The starting design was a 78-residue helical minibinder that lay against bacterial guanylate kinase with its first two helices.

Target sequence: MKGQLFVICGPSGAGKTSIIKEVLKRLDNVVFSVSCTTRPKRPHEEDGKDYFFITEEEFLKRVERGEFLEWARVHGHLYGTLRSFVESHINEGKDVVLDIDVQGALSVKKKYSNTVFIYVAPPSYADLRERILKRGTEKEADVLVRLENAKWELMFMDEFDYIVVNENLEDAVEMVVSIVRSERAKVTRNQDKIERFKMEVKGWKKL

Starting design: HPLSLEELLEKENRIFFMEKVIEKFFEYLEEIKKEKGEVSKKDFQELYDSFVGFFKRQQGPKAVPEFKALIDKRVAER

Predicted starting complex, target first:
Amino acid sequence: MKGQLFVICGPSGAGKTSIIKEVLKRLDNVVFSVSCTTRPKRPHEEDGKDYFFITEEEFLKRVERGEFLEWARVHGHLYGTLRSFVESHINEGKDVVLDIDVQGALSVKKKYSNTVFIYVAPPSYADLRERILKRGTEKEADVLVRLENAKWELMFMDEFDYIVVNENLEDAVEMVVSIVRSERAKVTRNQDKIERFKMEVKGWKKL
Amino acid sequence: HPLSLEELLEKENRIFFMEKVIEKFFEYLEEIKKEKGEVSKKDFQELYDSFVGFFKRQQGPKAVPEFKALIDKRVAER
């Protein structure tokens, strides 16, 4: 049984990172795809864990070689998903989780038909605005830019298969876990089991 | 000089995203028209400037002229 690709999107401040961490703890046979980026590493980030931090020159060479499943320029920096990681794990029967922005999600949707798209949303725009303002020491102009970006990212929610409203972290995590488990049960993902039953019934007739 | 393969691929990817953003722009124009019966110059300009600002923040200022050219073309085509 081949695995499936799960794209998880949501605006900054919706709690997407926390949800993904908990989902990965609760499910077997799920892996997280670590993205490449040209953004400088932050002091608390670890190369190979948070991102693969590479130069723009190396990134663009990898684009030319077709090494990315999807890639996008977001806020001046490049982000990309390694094709080989995703495809090898899918072929091993593992589900793969992508944490990417809306631009990358739309690119995957165009190119890859067997993908589940999950949008993590705040309870309301007012709640998201409050969460962004509570982060607190940023200049007013930077806060306004983040709020405008969040507003426009929310407008793409209708491109997704599922919306998970994060009012409570535990409930949001359980919803995402339930989506993954339910997708594993689809007939289209269980054709081998169905064919085995059909072969057994062919031999059963004598009873 | 002709664009390299990587430059062509980046341009294609950017144009795809521009078209998706422009689709949303027209969806919002239609919502304004349904609610108000018409789209005033002010409403149009405010929405246009908001979408240009969004695109600038996502792709950087160097991509803005290309986005404006494409959105203006799609507006003219109606």
């Amino acid at each position: 049984m081949k695995g499936q690709l799960f794209v998880i999107c949501g605006p900054s401040g919706a709690g997407k990172t926390s949800i993904i961490k908990e989902v990965l703890k609760r499910l077997d046979n799920v892996v997280f795809s670590v993205s490449c980026t040209t953004r400088p590493k932050r002091p608390h980030e670890e190369d190979g864990k948070d991102y693969f931090f590479i130069t723009e020159e190396e990134f663009l060479k990898r684009v030319e070689r077709g090494e990315f499943l999807e890639w996008a320029r977001v806020h001046g920096h490049l982000y990309g998903t390694l094709r080989s990681f995703v495809e090898s794990h899918i072929n091993e029967g593992k589900d793969v989780v992508l944490d990417i922005d809306v631009q990358g999600a739309l690119s995957v949707k165009k190119k890859y038909s067997n993908t589940v798209f999950i949008y993590v949303a705040p309870p309301s725009y007012a709640d998201l605005r409050e969460r962004i303002l509570k982060r607190g020491t940023e200049k007013e102009a930077d806060v306004l830019v983040r709020l405008e970006n969040a507003k426009w990212e929310l407008m793409f929610m209708d491109e997704f298969d599922y919306i998970v409203v994060n009012e409570n972290l535990e409930d949001a995590v359980e919803m995402v876990v339930s989506i993954v488990r339910s997708e594993r049960a689809k007939v289209t993902r269980n054709q081998d089991k169905i064919e085995r039953f059909k072969m057994e019934v062919k031999g059963w007739k004598k009873l | 000089h002709p664009l390299s393969l990587e430059e062509l691929l980046e341009k294609e990817n950017r144009i795809f995203f521009m078209e998706k953003v422009i689709e949303k722009f027209f969806e919002y124009l239609e919502e304004i028209k349904k609610e108000k019966g018409e789209v005033s110059k002010k409403d149009f300009q405010e929405l246009y400037d908001s979408f240009v600002g969004f695109f600038k923040r996502q792709q950087g200022p160097k991509a803005v002229p290309e986005f404006k050219a494409l959105i203006d073309k799609r507006v003219a085509e109606r």

All structures and binding effects described here were inferred by computation, and none was measured.

The binder's first helix ran from the target's Leu60 and Glu64, past the strand carrying Trp71 and Arg73, over Leu106 and on to Met155, Phe156 and the acidic pair Asp158 and Glu159. Its second helix covered the target's Trp152 and reached the loop at His75. Each trial was made on the current lead, initially the starting design, and compared with it.

In trial 1, replacing the binder's phenylalanine 17 with leucine and lysine 24 with aspartate was predicted to decrease affinity sharply. Phe17 had rested on the target's Gln103 and Leu106, while Lys24 had lain across the target's Met155 and Phe156 and formed a salt bridge with Asp158. The variant could not be placed reliably on the target, so its contacts were unknown. A smaller side chain at 17 and a negative charge facing acidic residues were both plausible causes, but their effects could not be separated. Neither replacement was kept.

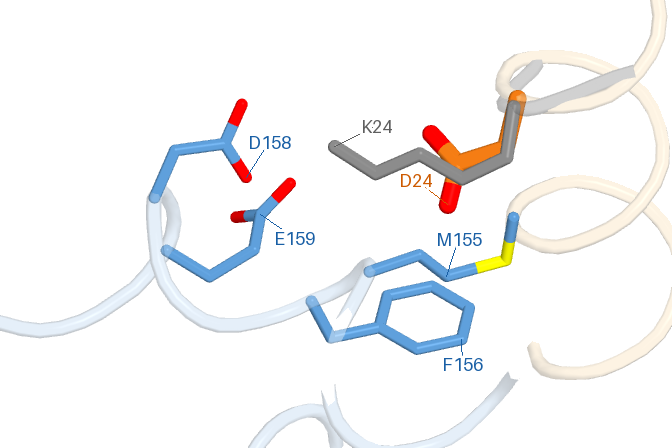
Lysine 24 to aspartate, overlaid on the earlier design's pose, with the old side chain gray, the new one orange and the target's Met155, Phe156, Asp158 and Glu159 blue. Here and below, any dashes link polar atoms that lie close in one sampled model; a bond that most other predictions lack is treated as absent in the text.

Trial 2, leucine 9 to methionine, counted as neutral for predicted binding. Both side chains reached from the first helix to the target's Val63, so one medium-sized hydrophobic residue apparently served as well as the other. Leu9 stayed.

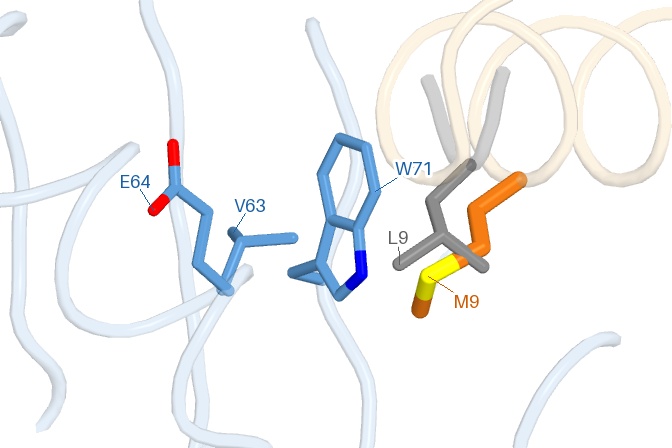
Leucine 9 to methionine, beside the target's Val63, Glu64 and Trp71.

With glutamine 59 to tryptophan in place in trial 3, modelled binding stayed level. Gln59, on the second helix, had hydrogen-bonded to the target's Gln103 and to the backbone of Arg73. Tryptophan kept a bond to Gln103 and leaned against that residue, but gave up the backbone bond. The exchange brought no evident advantage and was not kept.

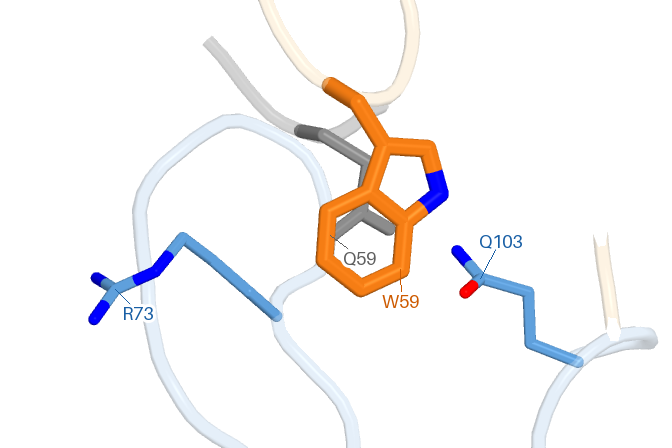
Glutamine 59 to tryptophan, with the target's Arg73 and Gln103.

Under glutamate 6 to proline, in trial 4, predicted affinity went up. Glu6 had touched the target's Leu60 while holding its negative charge close to the target's Glu64. Proline sat against both residues without a charge, which probably relieved a repulsion. Proline is also usually tolerated in the first turn of a helix, where the backbone NH it lacks is not needed for helical hydrogen bonds. This variant became the current lead.

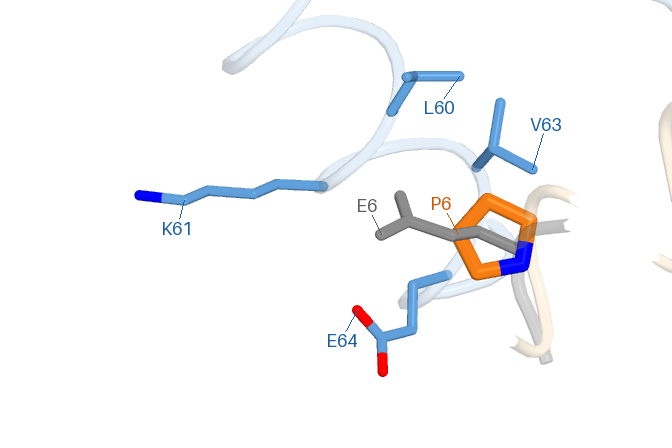
Glutamate 6 to proline, with the target's Leu60, Lys61, Val63 and Glu64.

In trial 5, glutamine 59 to aspartate was expected to leave affinity about where it was. The shorter side chain lost the hydrogen bonds to the target's Arg73 and Gln103 and only grazed Arg73. Elsewhere, the binder's Val21 met the target's Phe156, and the binder's Arg57 traded a salt bridge with the target's Glu148 for contact with Val145. Together with the tryptophan result, this suggested that little depended on the bonds at position 59. Gln59 stayed.

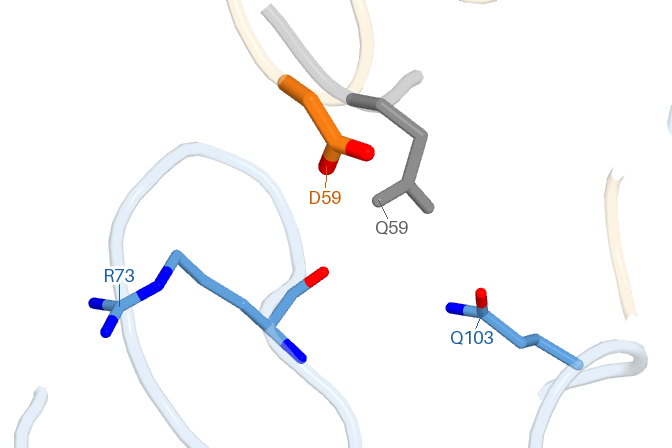
Glutamine 59 to aspartate, with the target's Arg73 and Gln103.

Trial 6, phenylalanine 17 to tryptophan, was a predicted winner for binding. In the current lead, Phe17 had touched the target's Gln103, Leu106 and Phe156, and the larger indole ring kept these contacts while extending to Val102. The binder's Gln58 also gained a hydrogen bond to the target's Gln103. Fuller coverage of this largely hydrophobic patch seemed to outweigh the binder's losses, which were the Leu9 contact with the target's Val63 and the Lys20 salt bridge to the target's Glu159. Trp17 was carried forward.

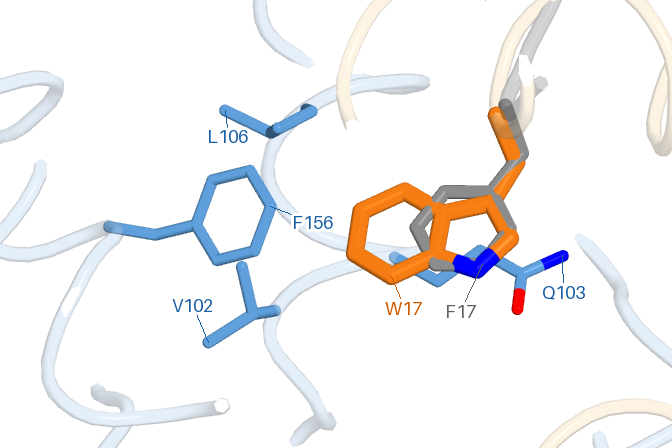
Phenylalanine 17 to tryptophan, among the target's Val102, Gln103, Leu106 and Phe156.

With glutamate 31 to leucine in trial 7, computed binding remained level. Neither side chain made lasting contact with the target from this position late in the first helix, which was consistent with the lack of effect. The current lead was unchanged.

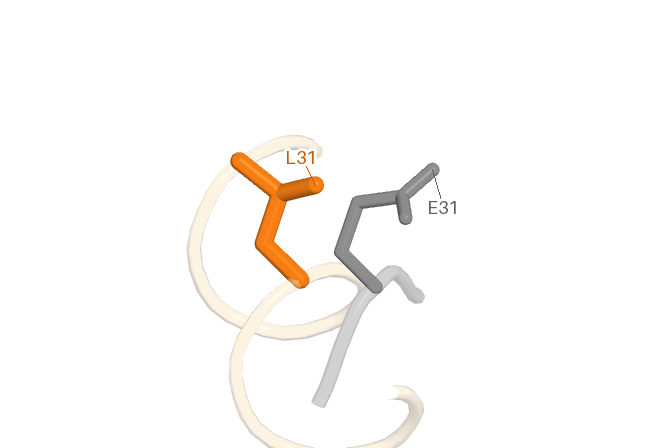
Glutamate 31 to leucine, with no target residue near enough to be drawn.

Under leucine 5 to arginine, in trial 8, predicted affinity held steady. Leu5 only brushed the target's Glu64 in the current lead. Arginine lay more fully against it but formed no salt bridge, and the binder's Ser50 no longer rested on the target's Trp152. A closer contact at this end of the interface appeared to be worth little, and the replacement was dropped.

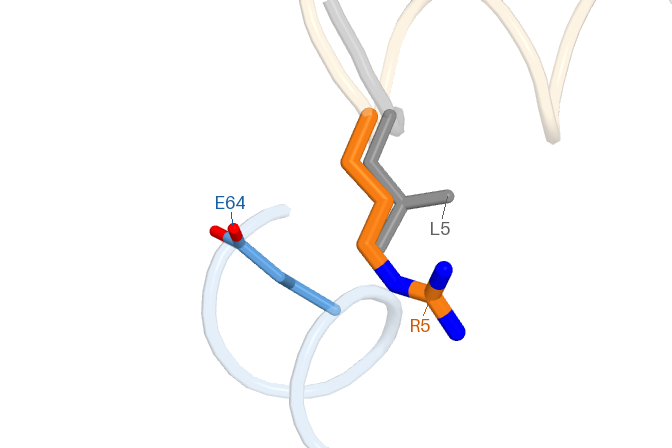
Leucine 5 to arginine, next to the target's Glu64.

In trial 9, leucine 5 to lysine, affinity was again predicted to stay put. Lysine touched the target's Glu64 and hydrogen-bonded to its backbone, while the binder's Leu9 and Asn13 picked up contacts with the target's Val63 and Trp71, respectively. The contacts did not explain why these additions brought no gain. Leu5 stayed.

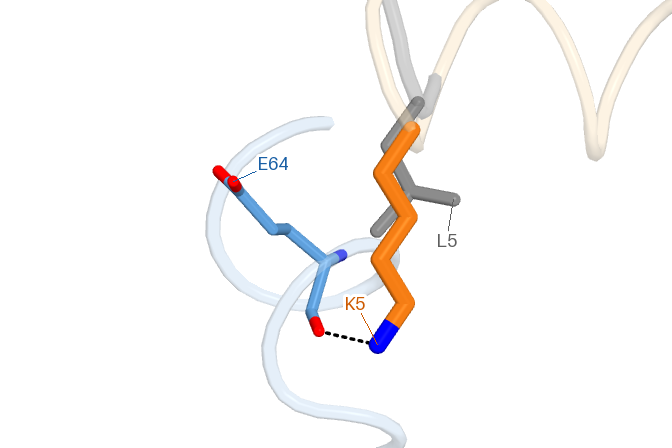
Leucine 5 to lysine, next to the target's Glu64.

Trial 10, glutamate 10 to histidine, was a loser for modelled binding. Glu10 had lain against the target's Trp71 and formed a salt bridge with Arg73. Histidine kept the ring contact but had no negative charge to offer the arginine, and the missing bridge was the likeliest cause of the decline. The binder's Leu9, Trp17 and Gln58 also lost their respective contacts with the target's Trp71, Leu106 and Gln103. Glu10 was retained.

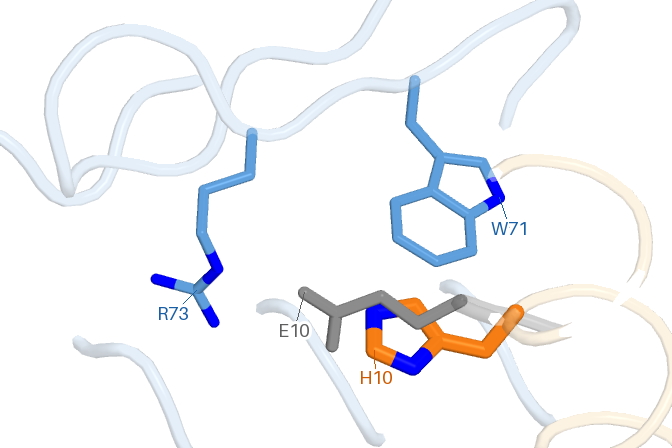
Glutamate 10 to histidine, with the target's Trp71 and Arg73.

With phenylalanine 51 to valine in place in trial 11, predicted binding rose. Phe51, on the second helix, had touched the target's Trp152 and Met155, whereas valine reached only Trp152. However, the binder's Lys24 and Phe25 now also met that tryptophan, and Lys24 gained a salt bridge to the target's Glu159. The smaller residue may have let the first helix settle closer here, although the binder's Leu9 and Gln58 lost contacts with the target's Trp71 and Gln103. Val51 joined the current lead.

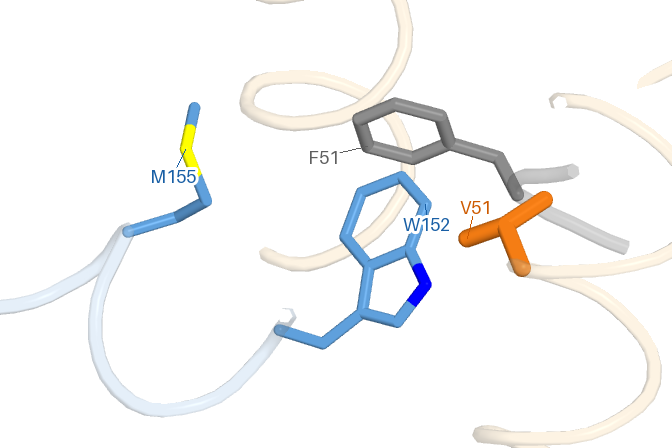
Phenylalanine 51 to valine, with the target's Trp152 and Met155.

Under the paired replacements of trial 12, phenylalanine 16 to tryptophan and serine 50 to asparagine, computed affinity went down. Trp16 kept the phenylalanine's contacts with the target's Leu106 and Lys110 and added Ser107. Asn50 hydrogen-bonded to the target's Glu148 and Trp152, as serine had. Elsewhere, the binder's Trp17 drew away from the target's Val102, and its Phe25 from the target's Trp152. Extra bulk may have disturbed the neighbouring fit, but neither replacement could be blamed alone, and both were dropped.

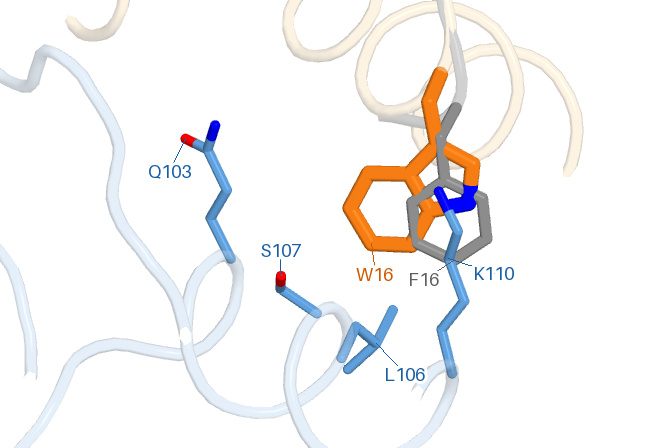
Phenylalanine 16 to tryptophan, with the target's Gln103, Leu106, Ser107 and Lys110.

In trial 13, lysine 24 to histidine was predicted to decrease affinity. Lys24 had stretched along the target's Trp152, Met155 and Phe156, hydrogen-bonded to the Met155 backbone and formed salt bridges with Asp158 and Glu159. Histidine, shorter and mostly uncharged, retained only the nonpolar contacts with Met155 and Phe156. New interactions elsewhere, including a bridge from the binder's Lys20 to the target's Glu159, apparently did not compensate. The result pointed to a need for a long, positive side chain here, which also fitted the aspartate variant of trial 1. Lys24 stayed.

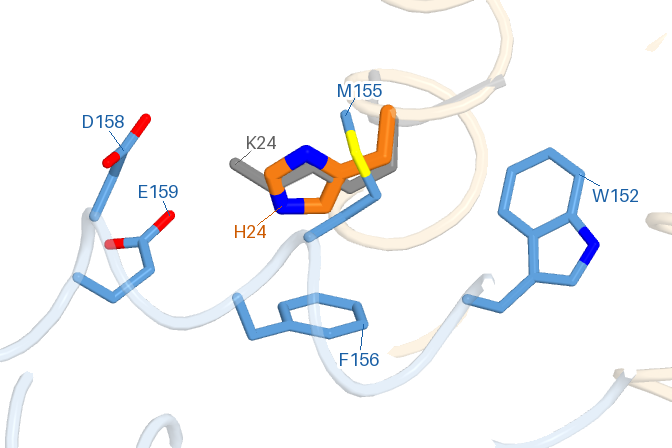
Lysine 24 to histidine, with the target's Trp152, Met155, Phe156, Asp158 and Glu159.

Trial 14 combined glutamate 31 to leucine with leucine 47 to alanine, and came out a winner for predicted binding. Leu31 reached the target's Met155, where glutamate had made no lasting contact. Ala47 only skimmed the target's Trp152, on which Leu47 had rested. The binder's Lys24 and Phe25 also left that tryptophan, while its Leu9 regained the target's Trp71. Leu31 alone had been neutral in trial 7, when Leu47 and Phe51 were both present, so a slimmer second helix may have brought it within reach of the target. Neither replacement was tested alone on this lead, so the credit went to the pair, and both were kept.

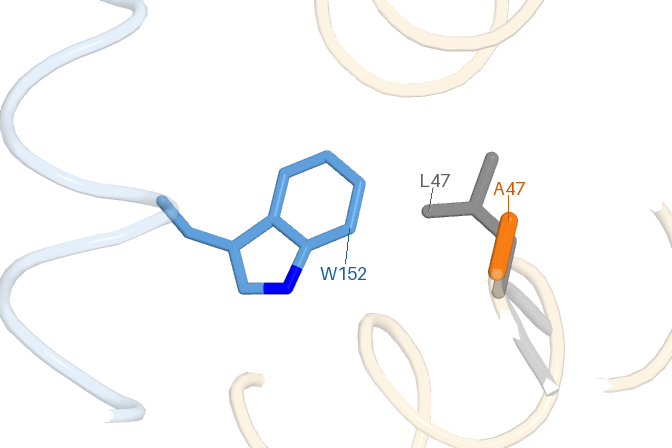
Leucine 47 to alanine, beside the target's Trp152.

With alanine 63 to phenylalanine in trial 15, modelled binding stayed level. The position lay on the third helix, and neither side chain engaged the target consistently. The binder's Tyr28 ceased to lean on the target's Lys151, at no apparent cost. Ala63 was retained.

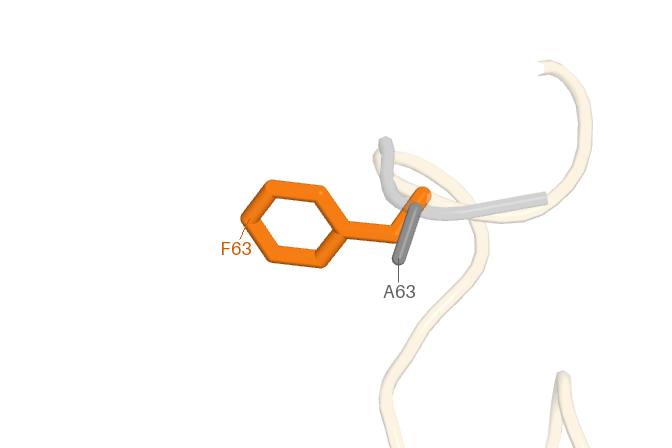
Alanine 63 to phenylalanine, with no target residue near enough to be drawn.

The best design overall was the one from trial 14, which was predicted to bind far better than the start. It carried glutamate 6 to proline, phenylalanine 17 to tryptophan, glutamate 31 to leucine, leucine 47 to alanine and phenylalanine 51 to valine.

Final design: HPLSLPELLEKENRIFWMEKVIEKFFEYLELIKKEKGEVSKKDFQEAYDSVVGFFKRQQGPKAVPEFKALIDKRVAER

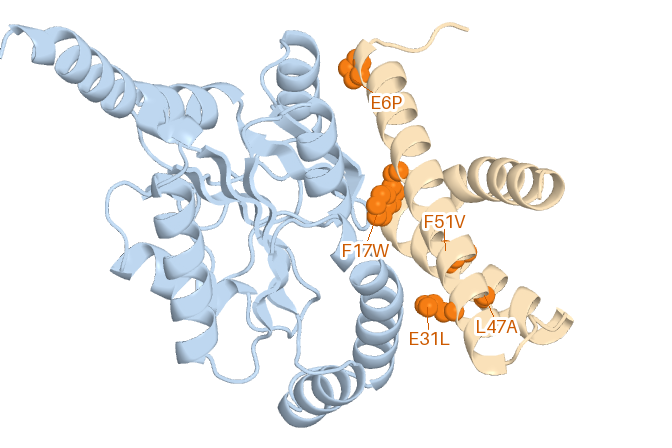
The final complex, with the target pale blue, the binder pale orange and the side chains that differ from the start as orange spheres.

For this target, the predictions favored a first helix that combined matched charges with hydrophobic coverage. That meant an acidic residue at binder position 10 for the target's Arg73, a large aromatic at 17 for the target's Val102, Leu106 and Phe156, and a long, positive side chain at 24 for the target's Asp158 and Glu159. Uncharged proline suited position 6, near the target's Glu64. Around the target's Trp152 and Met155, they favored a small hydrophobic residue at binder position 51, along with the pairing of alanine at 47 and leucine at 31. The replacements tried at binder positions 5, 9, 59 and 63 made little difference. The predictions argued against placing negative charge beside the target's acidic residues, giving up the salt bridges at 10 and 24, and enlarging 16 and 50 together.